Interviewer: The target is a DUF1653 domain-containing protein from Lachnospiraceae: MNRRKPGKGEVYRHFRGKLYRILHIAVWTENGGEMVVFRPNDDTNEEGKVYVSLLEQFLSPVDKEKYPDADQEYRFELVREDTQEKTKRPDRERAEGKSPEELILAFLDLKDNEERIEFLQKHRSEMSDRFLTAASESLEFVENAETMEERYAGLLRFLRTKVKYESRRLR

The starting minibinder is: GKKFSAEIKGLKDDQVYYNMFYDKDDDKIYQAAAIKENGKYTAAIYFEDDDDPTAYVEEKDGKAYLTIEVN

Co-folded model of the target and the binder:
Amino acid sequence: MNRRKPGKGEVYRHFRGKLYRILHIAVWTENGGEMVVFRPNDDTNEEGKVYVSLLEQFLSPVDKEKYPDADQEYRFELVREDTQEKTKRPDRERAEGKSPEELILAFLDLKDNEERIEFLQKHRSEMSDRFLTAASESLEFVENAETMEERYAGLLRFLRTKVKYESRRLR
Amino acid sequence: GKKFSAEIKGLKDDQVYYNMFYDKDDDKIYQAAAIKENGKYTAAIYFEDDDDPTAYVEEKDGKAYLTIEVN
């Protein structure tokens, strides 16, 4: 509630995993309310949609009754100095020299859906259609998304849902 | 899909025109906005955690309309 206002250019993580970049704060002329204007923080999205949210709602906690499996306290949480200068640690990418095949094999060896989520987030800059197809097939995730960004976000949402489902006993 | 429109009036640069559209068939409210920057309109969708309709600005007869399409 008394969280500071988002600043232009800052990147926030939505509790479903996607990153958004703040464009600016604007004033709704009808009632003077402040709104956050933001868009997906995604290198591959040339025409990503623009979103608005009331400032108070942008800063509000996750509704845990509706989203009990959310792992963030707030709907949007600031990604610290990762924003503009976390261009990608080239040495990480360089050092591992990962091919799509190597990423696929590493992913398929994971046995824990929470680890799969972390893997997808860690290697976001290395996602490819080939990787996403292999991962989706291995998990029996059916998708109709058109862009790699949508496919990536859908796979994350699917896995977060599976983690929630795994709280049940195995049959 | 369905279309809803509202005329944008009195919008200055760096202000937000905001409106809500009621879809009686699904008993649902959609929220959208328009921003004006350097004389140009950009439509925006009110962020929902699970719905993502399409919004745009249409200009007709010298007037601008915030329009939303729902599938």
């Amino acid at each position: 509630m008394n969280r500071r206002k988002p600043g232009k250019g800052e990147v926030y993580r939505h509790f479903r995993g996607k990153l958004y970049r703040i464009l600016h704060i604007a004033v709704w002329t009808e009632n003077g309310g402040e709104m956050v204007v933001f868009r997906p923080n995604d290198d591959t999205n040339e025409e990503g949609k623009v979103y608005v949210s009331l400032l108070e709602q942008f800063l509000s906690p996750v509704d845990k009754e509706k989203y009990p499996d959310a792992d963030q306290e707030y709907r949007f949480e600031l990604v610290r100095e990762d924003t503009q200068e976390k261009t990608k640690r080239p040495d990480r990418e360089r050092a591992e020299g990962k091919s799509p095949e190597e990423l696929i094999l590493a992913f398929l060896d994971l046995k824990d859906n929470e680890e799969r989520i972390e893997f997808l987030q860690k290697h976001r800059s290395e996602m490819s259609d080939r990787f996403l197809t292999a991962a989706s097939e291995s998990l029996e995730f059916v998708e109709n998304a058109e862009t790699m960004e949508e496919r990536y976000a859908g796979l994350l949402r699917f896995l977060r849902t599976k983690v929630k489902y795994e709280s049940r006993r195995l049959r | 899909g369905k279309k809803f429109s509202a005329e944008i009036k009195g919008l200055k640069d760096d202000q937000v025109y905001y409106n809500m559209f009621y879809d009686k068939d699904d008993d649902k409210i959609y929220q959208a906005a328009a921003i004006k920057e350097n004389g140009k309109y950009t439509a925006a969708i009110y962020f929902e955690d699970d719905d993502d309709p399409t919004a745009y600005v249409e200009e007709k007869d010298g007037k601008a309309y915030l329009t939303i399409e729902v599938n």

Designer: Every structure and outcome here comes from prediction rather than measurement.

Interviewer: The first design is Y17E. The binder's Tyr17, on strand 2, has no steady target contact. Which way would binding move?

Designer: Upward, the prediction says. Glu17 only grazes the target's Thr29, so the contacts don't explain the gain. Y17E enters the parent sequence, on which the next design builds.

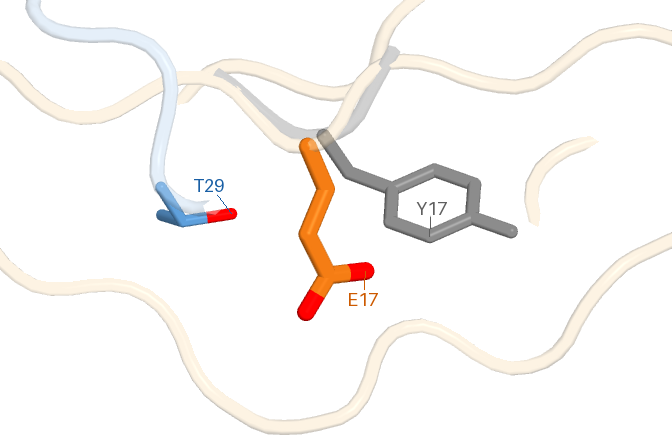
Y17E beside the target's Thr29, with the old side chain gray, the new one orange and target residues blue. Each close-up shows one of several predicted models, with close polar atoms joined by dashes; a bond that most other predictions lack is treated as absent in the text.

Interviewer: In a binder loop, Phe47 nestles among the target's His14, Tyr20, Phe38, Tyr51 and Phe76 and pairs backbones with Val52. The binder's Asp49 hydrogen-bonds to target His14 and salt-bridges to Arg75. Is F47N+D49L worth it?

Designer: Probably not; binding is predicted to fall sharply. The binder shifts, Asn47 merely brushes target Tyr51 and Val52, and Leu49 rests against target His14, Arg16 and Tyr67. Vacating the aromatic pocket and losing the salt bridge could both contribute.

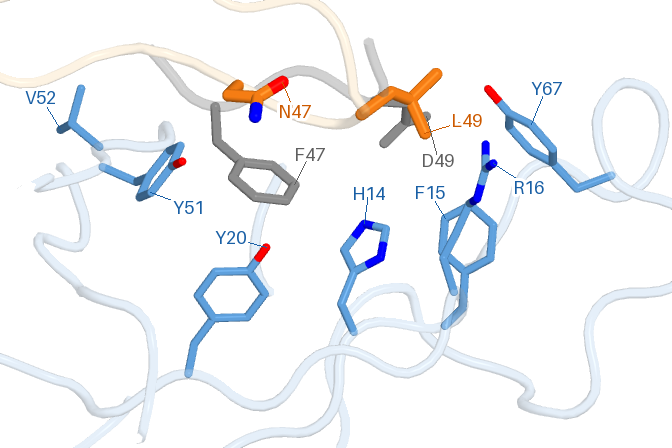
F47N+D49L among the target's His14, Arg16, Tyr20, Tyr51, Val52 and Tyr67.

Interviewer: A quick check on F47L alone, in that same pocket: gain, loss or wash?

Designer: A large predicted loss. Leu47 keeps the backbone bond and most pocket contacts but misses the target's His14. Leucine probably fits these aromatic walls less well than a flat ring.

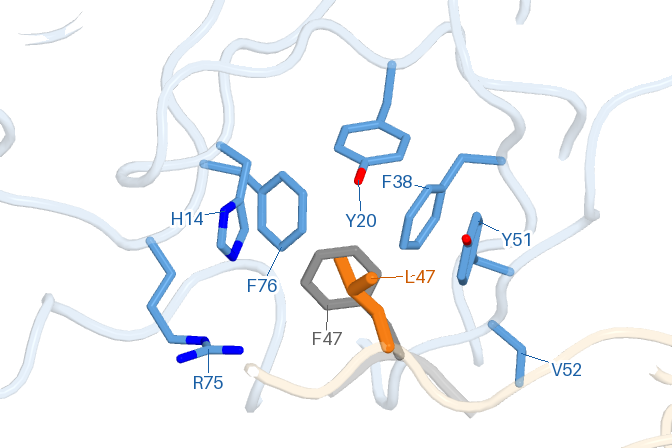
F47L amid the target's His14, Tyr20, Phe38, Tyr51 and Phe76.

Interviewer: Tyr46, on binder strand 4, lies against the target's Met35, Val52, Ser53 and Leu54, hydrogen-bonding to Gln57 and the Leu54 backbone. Is binding preserved with Y46K?

Designer: No, predicted binding is reduced. The binder repositions, and Lys46 hardly reaches target Val52 and Gln57. A flexible, charged chain seems a poor replacement for the ring and its hydroxyl.

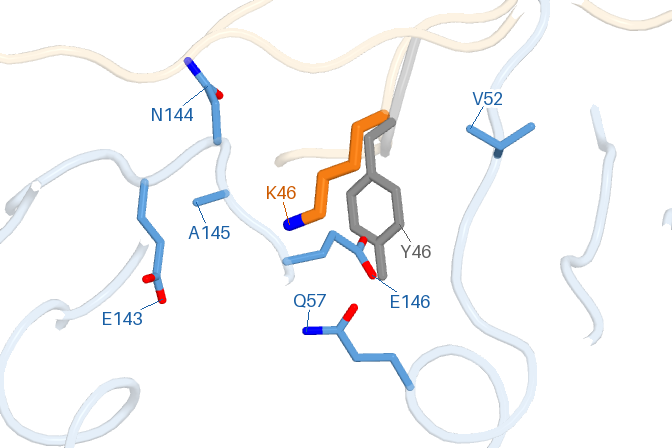
Y46K near the target's Val52, Gln57 and Glu143 to Glu146, with the old binder overlaid on the new pose.

Interviewer: Ile35, on binder strand 3, skims the target's His24, Val37 and Val50. Does I35V weaken or strengthen binding?

Designer: It strengthens predicted binding. Val35 settles against target Val37, and the binder's Thr42 meets target Val50. The shorter side chain may let the surfaces seat better. I35V joins the parent sequence.

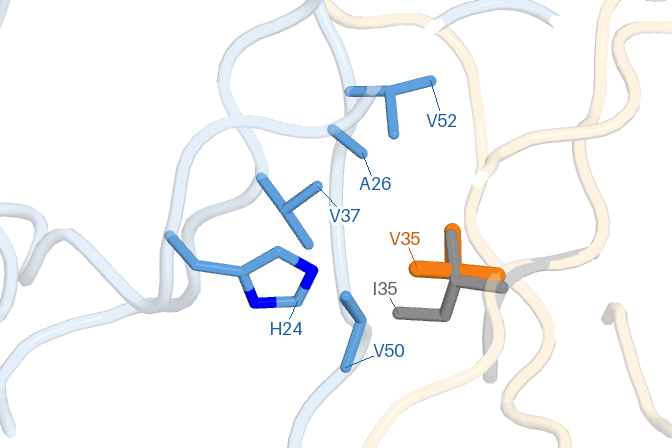
I35V with the target's His24, Val37 and Val50.

Interviewer: F47I again replaces the binder's ring in the aromatic pocket. Gain, loss or no change?

Designer: A predicted loss. Ile47 retains the pocket contacts except target His14, again suggesting an incomplete fit. The binder's Asp50 gains a salt bridge to target Arg16, but its Tyr46 leaves target Val52 and Ser53.

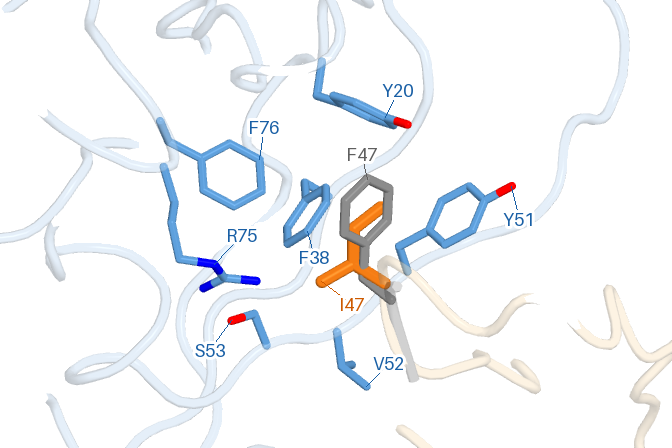
F47I among the target's Tyr20, Phe38, Tyr51 and Phe76, with the old binder overlaid.

Interviewer: Suppose the parent sequence acquires F47Y, adding a hydroxyl to that pocket ring. Where would binding go?

Designer: Downward is the expectation. Tyr47 keeps phenylalanine's contacts and hydrogen-bonds to the target's Tyr20, but the binder shifts. The pocket may lack room for the hydroxyl in the original arrangement.

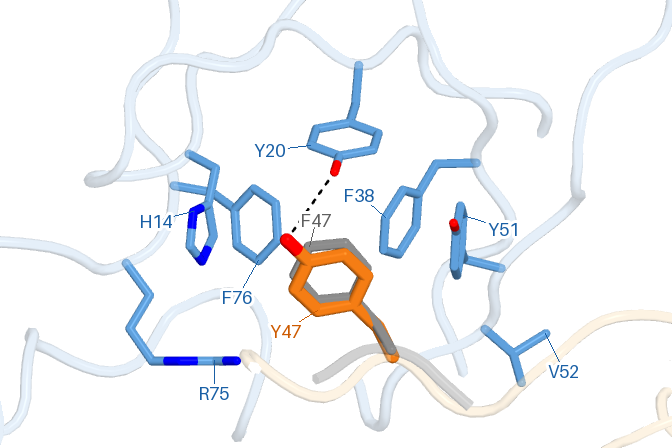
F47Y amid the target's His14, Tyr20, Phe38, Tyr51 and Phe76.

Interviewer: Gln15, on binder strand 2, leans on the target's Thr29. Is Q15M worth making?

Designer: Probably not; predicted binding drops. Met15 still meets Thr29, but binder Val16 loses target Trp28, and binder Val35 loses target Val37. The cost may lie in that loosened packing elsewhere.

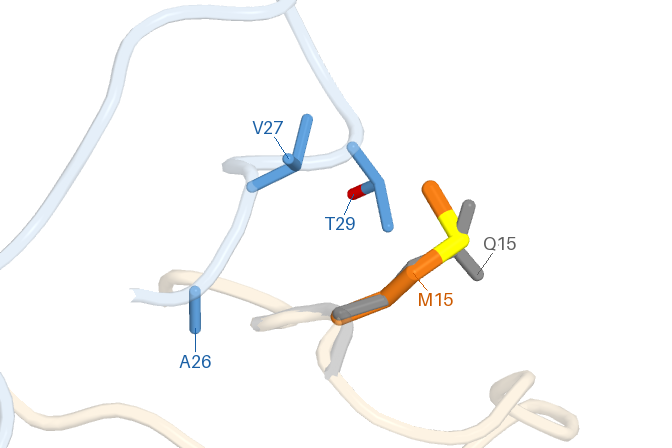
Q15M beside the target's Ala26, Val27 and Thr29.

Interviewer: Back to the binder's Phe47 in its aromatic pocket: is F47M a gain, a loss or a wash?

Designer: A large computed loss. Met47 holds the same contacts apart from target His14. Binder Asp52 gains packing against target Tyr51, while binder Val35 loses target Val37. Hydrophobicity without the ring's shape appears insufficient.

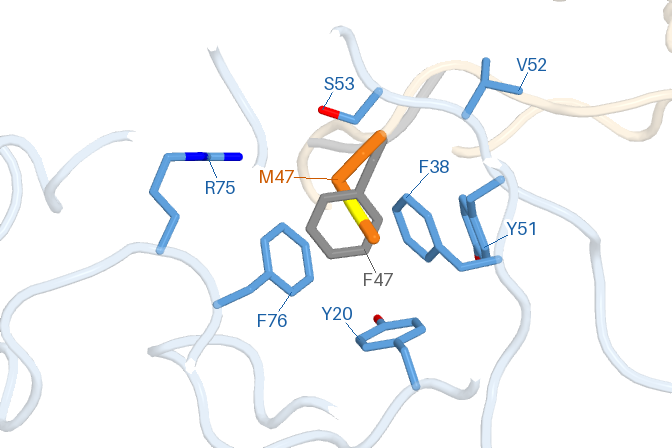
F47M among the target's Tyr20, Phe38, Tyr51 and Phe76, with the old binder overlaid.

Interviewer: Ile45, on binder strand 4, contacts the target's Lys49 and Tyr51 and pairs backbones with Val50 and Val52. Does binding hold up with I45A?

Designer: No, it is predicted to decline. Ala45 keeps the backbone bonds and Tyr51 contact but loses Lys49. The binder moves, and its Tyr46 loses the hydrogen bond to target Gln57. Isoleucine's bulk and preference for strands probably steady this pairing.

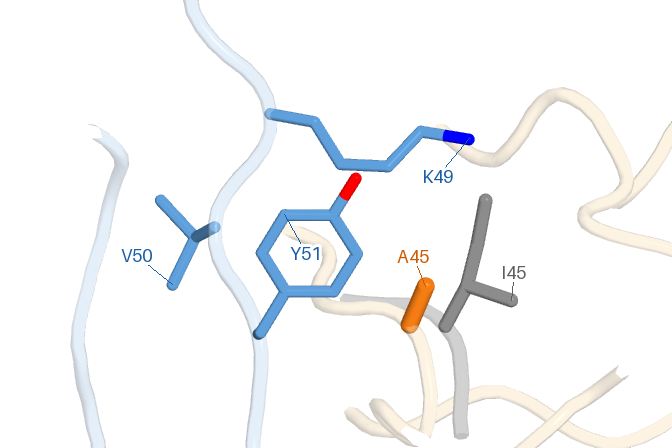
I45A beside the target's Lys49, Val50 and Tyr51, with the old binder overlaid.

Interviewer: Next door, the binder's Ala44 sits against target Val50, Tyr51 and Val52. Does A44L strengthen or weaken binding?

Designer: It greatly weakens modelled binding. Leu44 contacts target Val37, Val50 and Val52. Binder Asp49 picks up target His14 and Phe15, but binder Val16 loses target Ala26 and Trp28, and binder Val35 loses target Val37. Leucine likely wedges a snug interface apart.

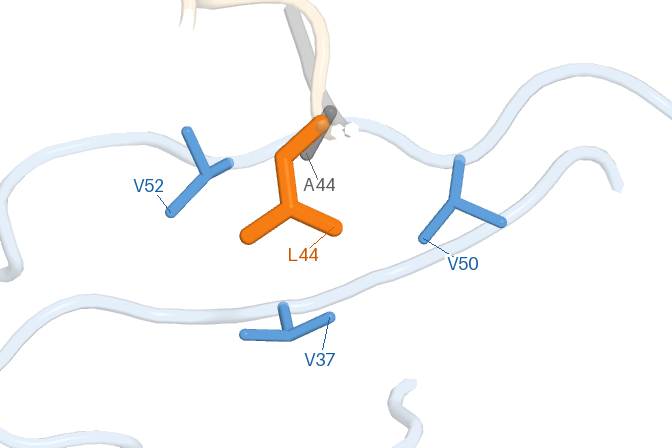
A44L against the target's Val37, Val50 and Val52, with the old binder overlaid.

Interviewer: Ala43, on the same binder strand, just brushes the target's Val50. Gain, loss or no change from A43L?

Designer: A large predicted loss. This design can't be placed reliably on the target, so there are no contacts to explain why.

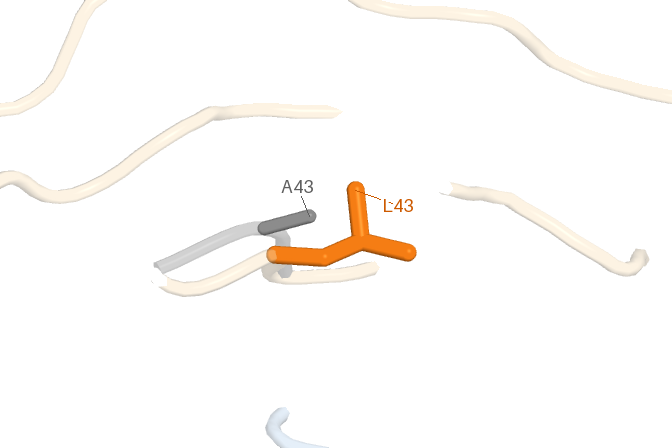
A43L, with no target residue near enough to draw.

Interviewer: The binder's Glu17 grazes target Thr29. If the parent sequence takes E17Q, which way does binding move?

Designer: Downward, by prediction. Gln17 grazes Thr29 too. Binder Asp49 gains contact with target His14 and Phe15, while binder Glu37 loses its packing against target His24. Glutamate outperforms both glutamine and tyrosine, so negative charge may help, though no direct partner is evident.

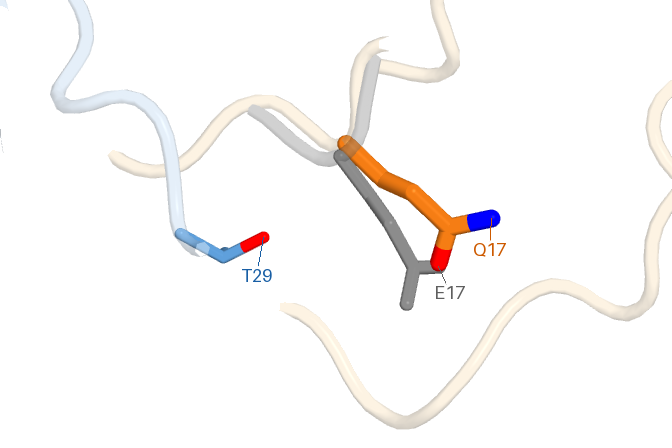
E17Q beside the target's Thr29.

Interviewer: Tyr18, on binder strand 2, touches the target's Trp28 and Met35. Glu37, on binder strand 3, rests against target His24 and hydrogen-bonds to it. Is Y18L+E37D worthwhile?

Designer: Probably, yes; a gain is predicted. Leu18 keeps Trp28, Asp37 keeps His24 without the hydrogen bond, and binder Val35 loses target Val37. These sparser contacts don't explain the gain, and neither substitution can be credited alone. Both enter the parent sequence.

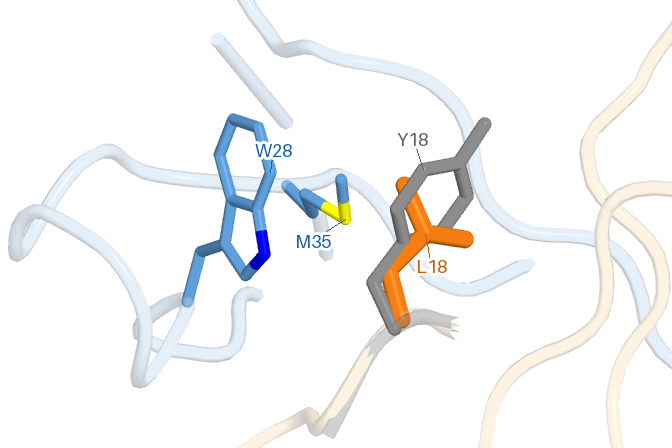
Y18L near the target's Trp28 and Met35, with the old binder overlaid.

Interviewer: Asp14, on binder strand 2, pairs backbones with target Val27. Asp52, in a binder loop, lies against target Lys49 and Tyr51, forming a salt bridge and a hydrogen bond respectively. D14Y+D52N: gain, loss or wash?

Designer: A predicted loss. Tyr14 keeps the backbone bond and reaches target His24, but Asn52 makes no lasting contact. Binder Glu48 gains target Ser53, Gln57 and Arg75, while binder Ala44 loses target Val52 and binder Tyr46 loses target Leu54. Removing the charge facing Lys49 is a plausible cause, though either substitution could be responsible.

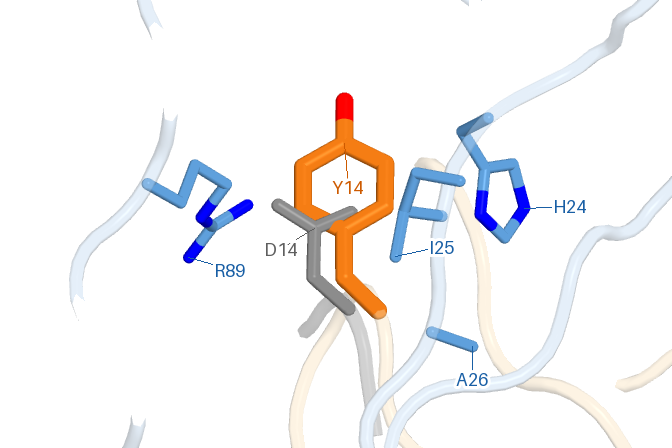
D14Y near the target's His24, Ile25, Ala26 and Arg89.

Interviewer: Which design comes out best overall?

Designer: The one carrying Y17E+Y18L+I35V+E37D, with a confidently modelled interface and far better predicted binding than the start: GKKFSAEIKGLKDDQVELNMFYDKDDDKIYQAAAVKDNGKYTAAIYFEDDDDPTAYVEEKDGKAYLTIEVN

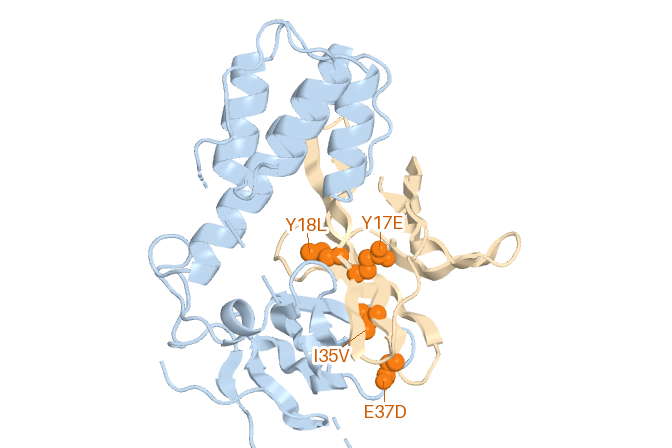
The final complex, with the target pale blue, the binder pale orange and side chains that differ from the start as orange spheres.

Interviewer: What does this target want from a binder?

Designer: The predictions favor a binder strand paired with the target's Val50 to Val52. It carries small alanines at 43 and 44, a branched Ile45, and Tyr46 for both packing and hydrogen bonds. Just beyond, Phe47 fills the aromatic pocket better than any replacement tried.

Binder strand 2 adds backbone bonds to target Val27 and Thr29, and its hydrophobic Val16 and Leu18 cover target Trp28. The predictions also favor the binder's polar Gln15, acidic Glu17, compact Val35, and Leu18 together with Asp37. Keeping Asp52 opposite target Lys49 looks prudent.

They disfavor leucine's bulk at binder positions 43 and 44, trimming Ile45, lysine at 46, and exchanging Phe47, even for another hydrophobic or aromatic residue.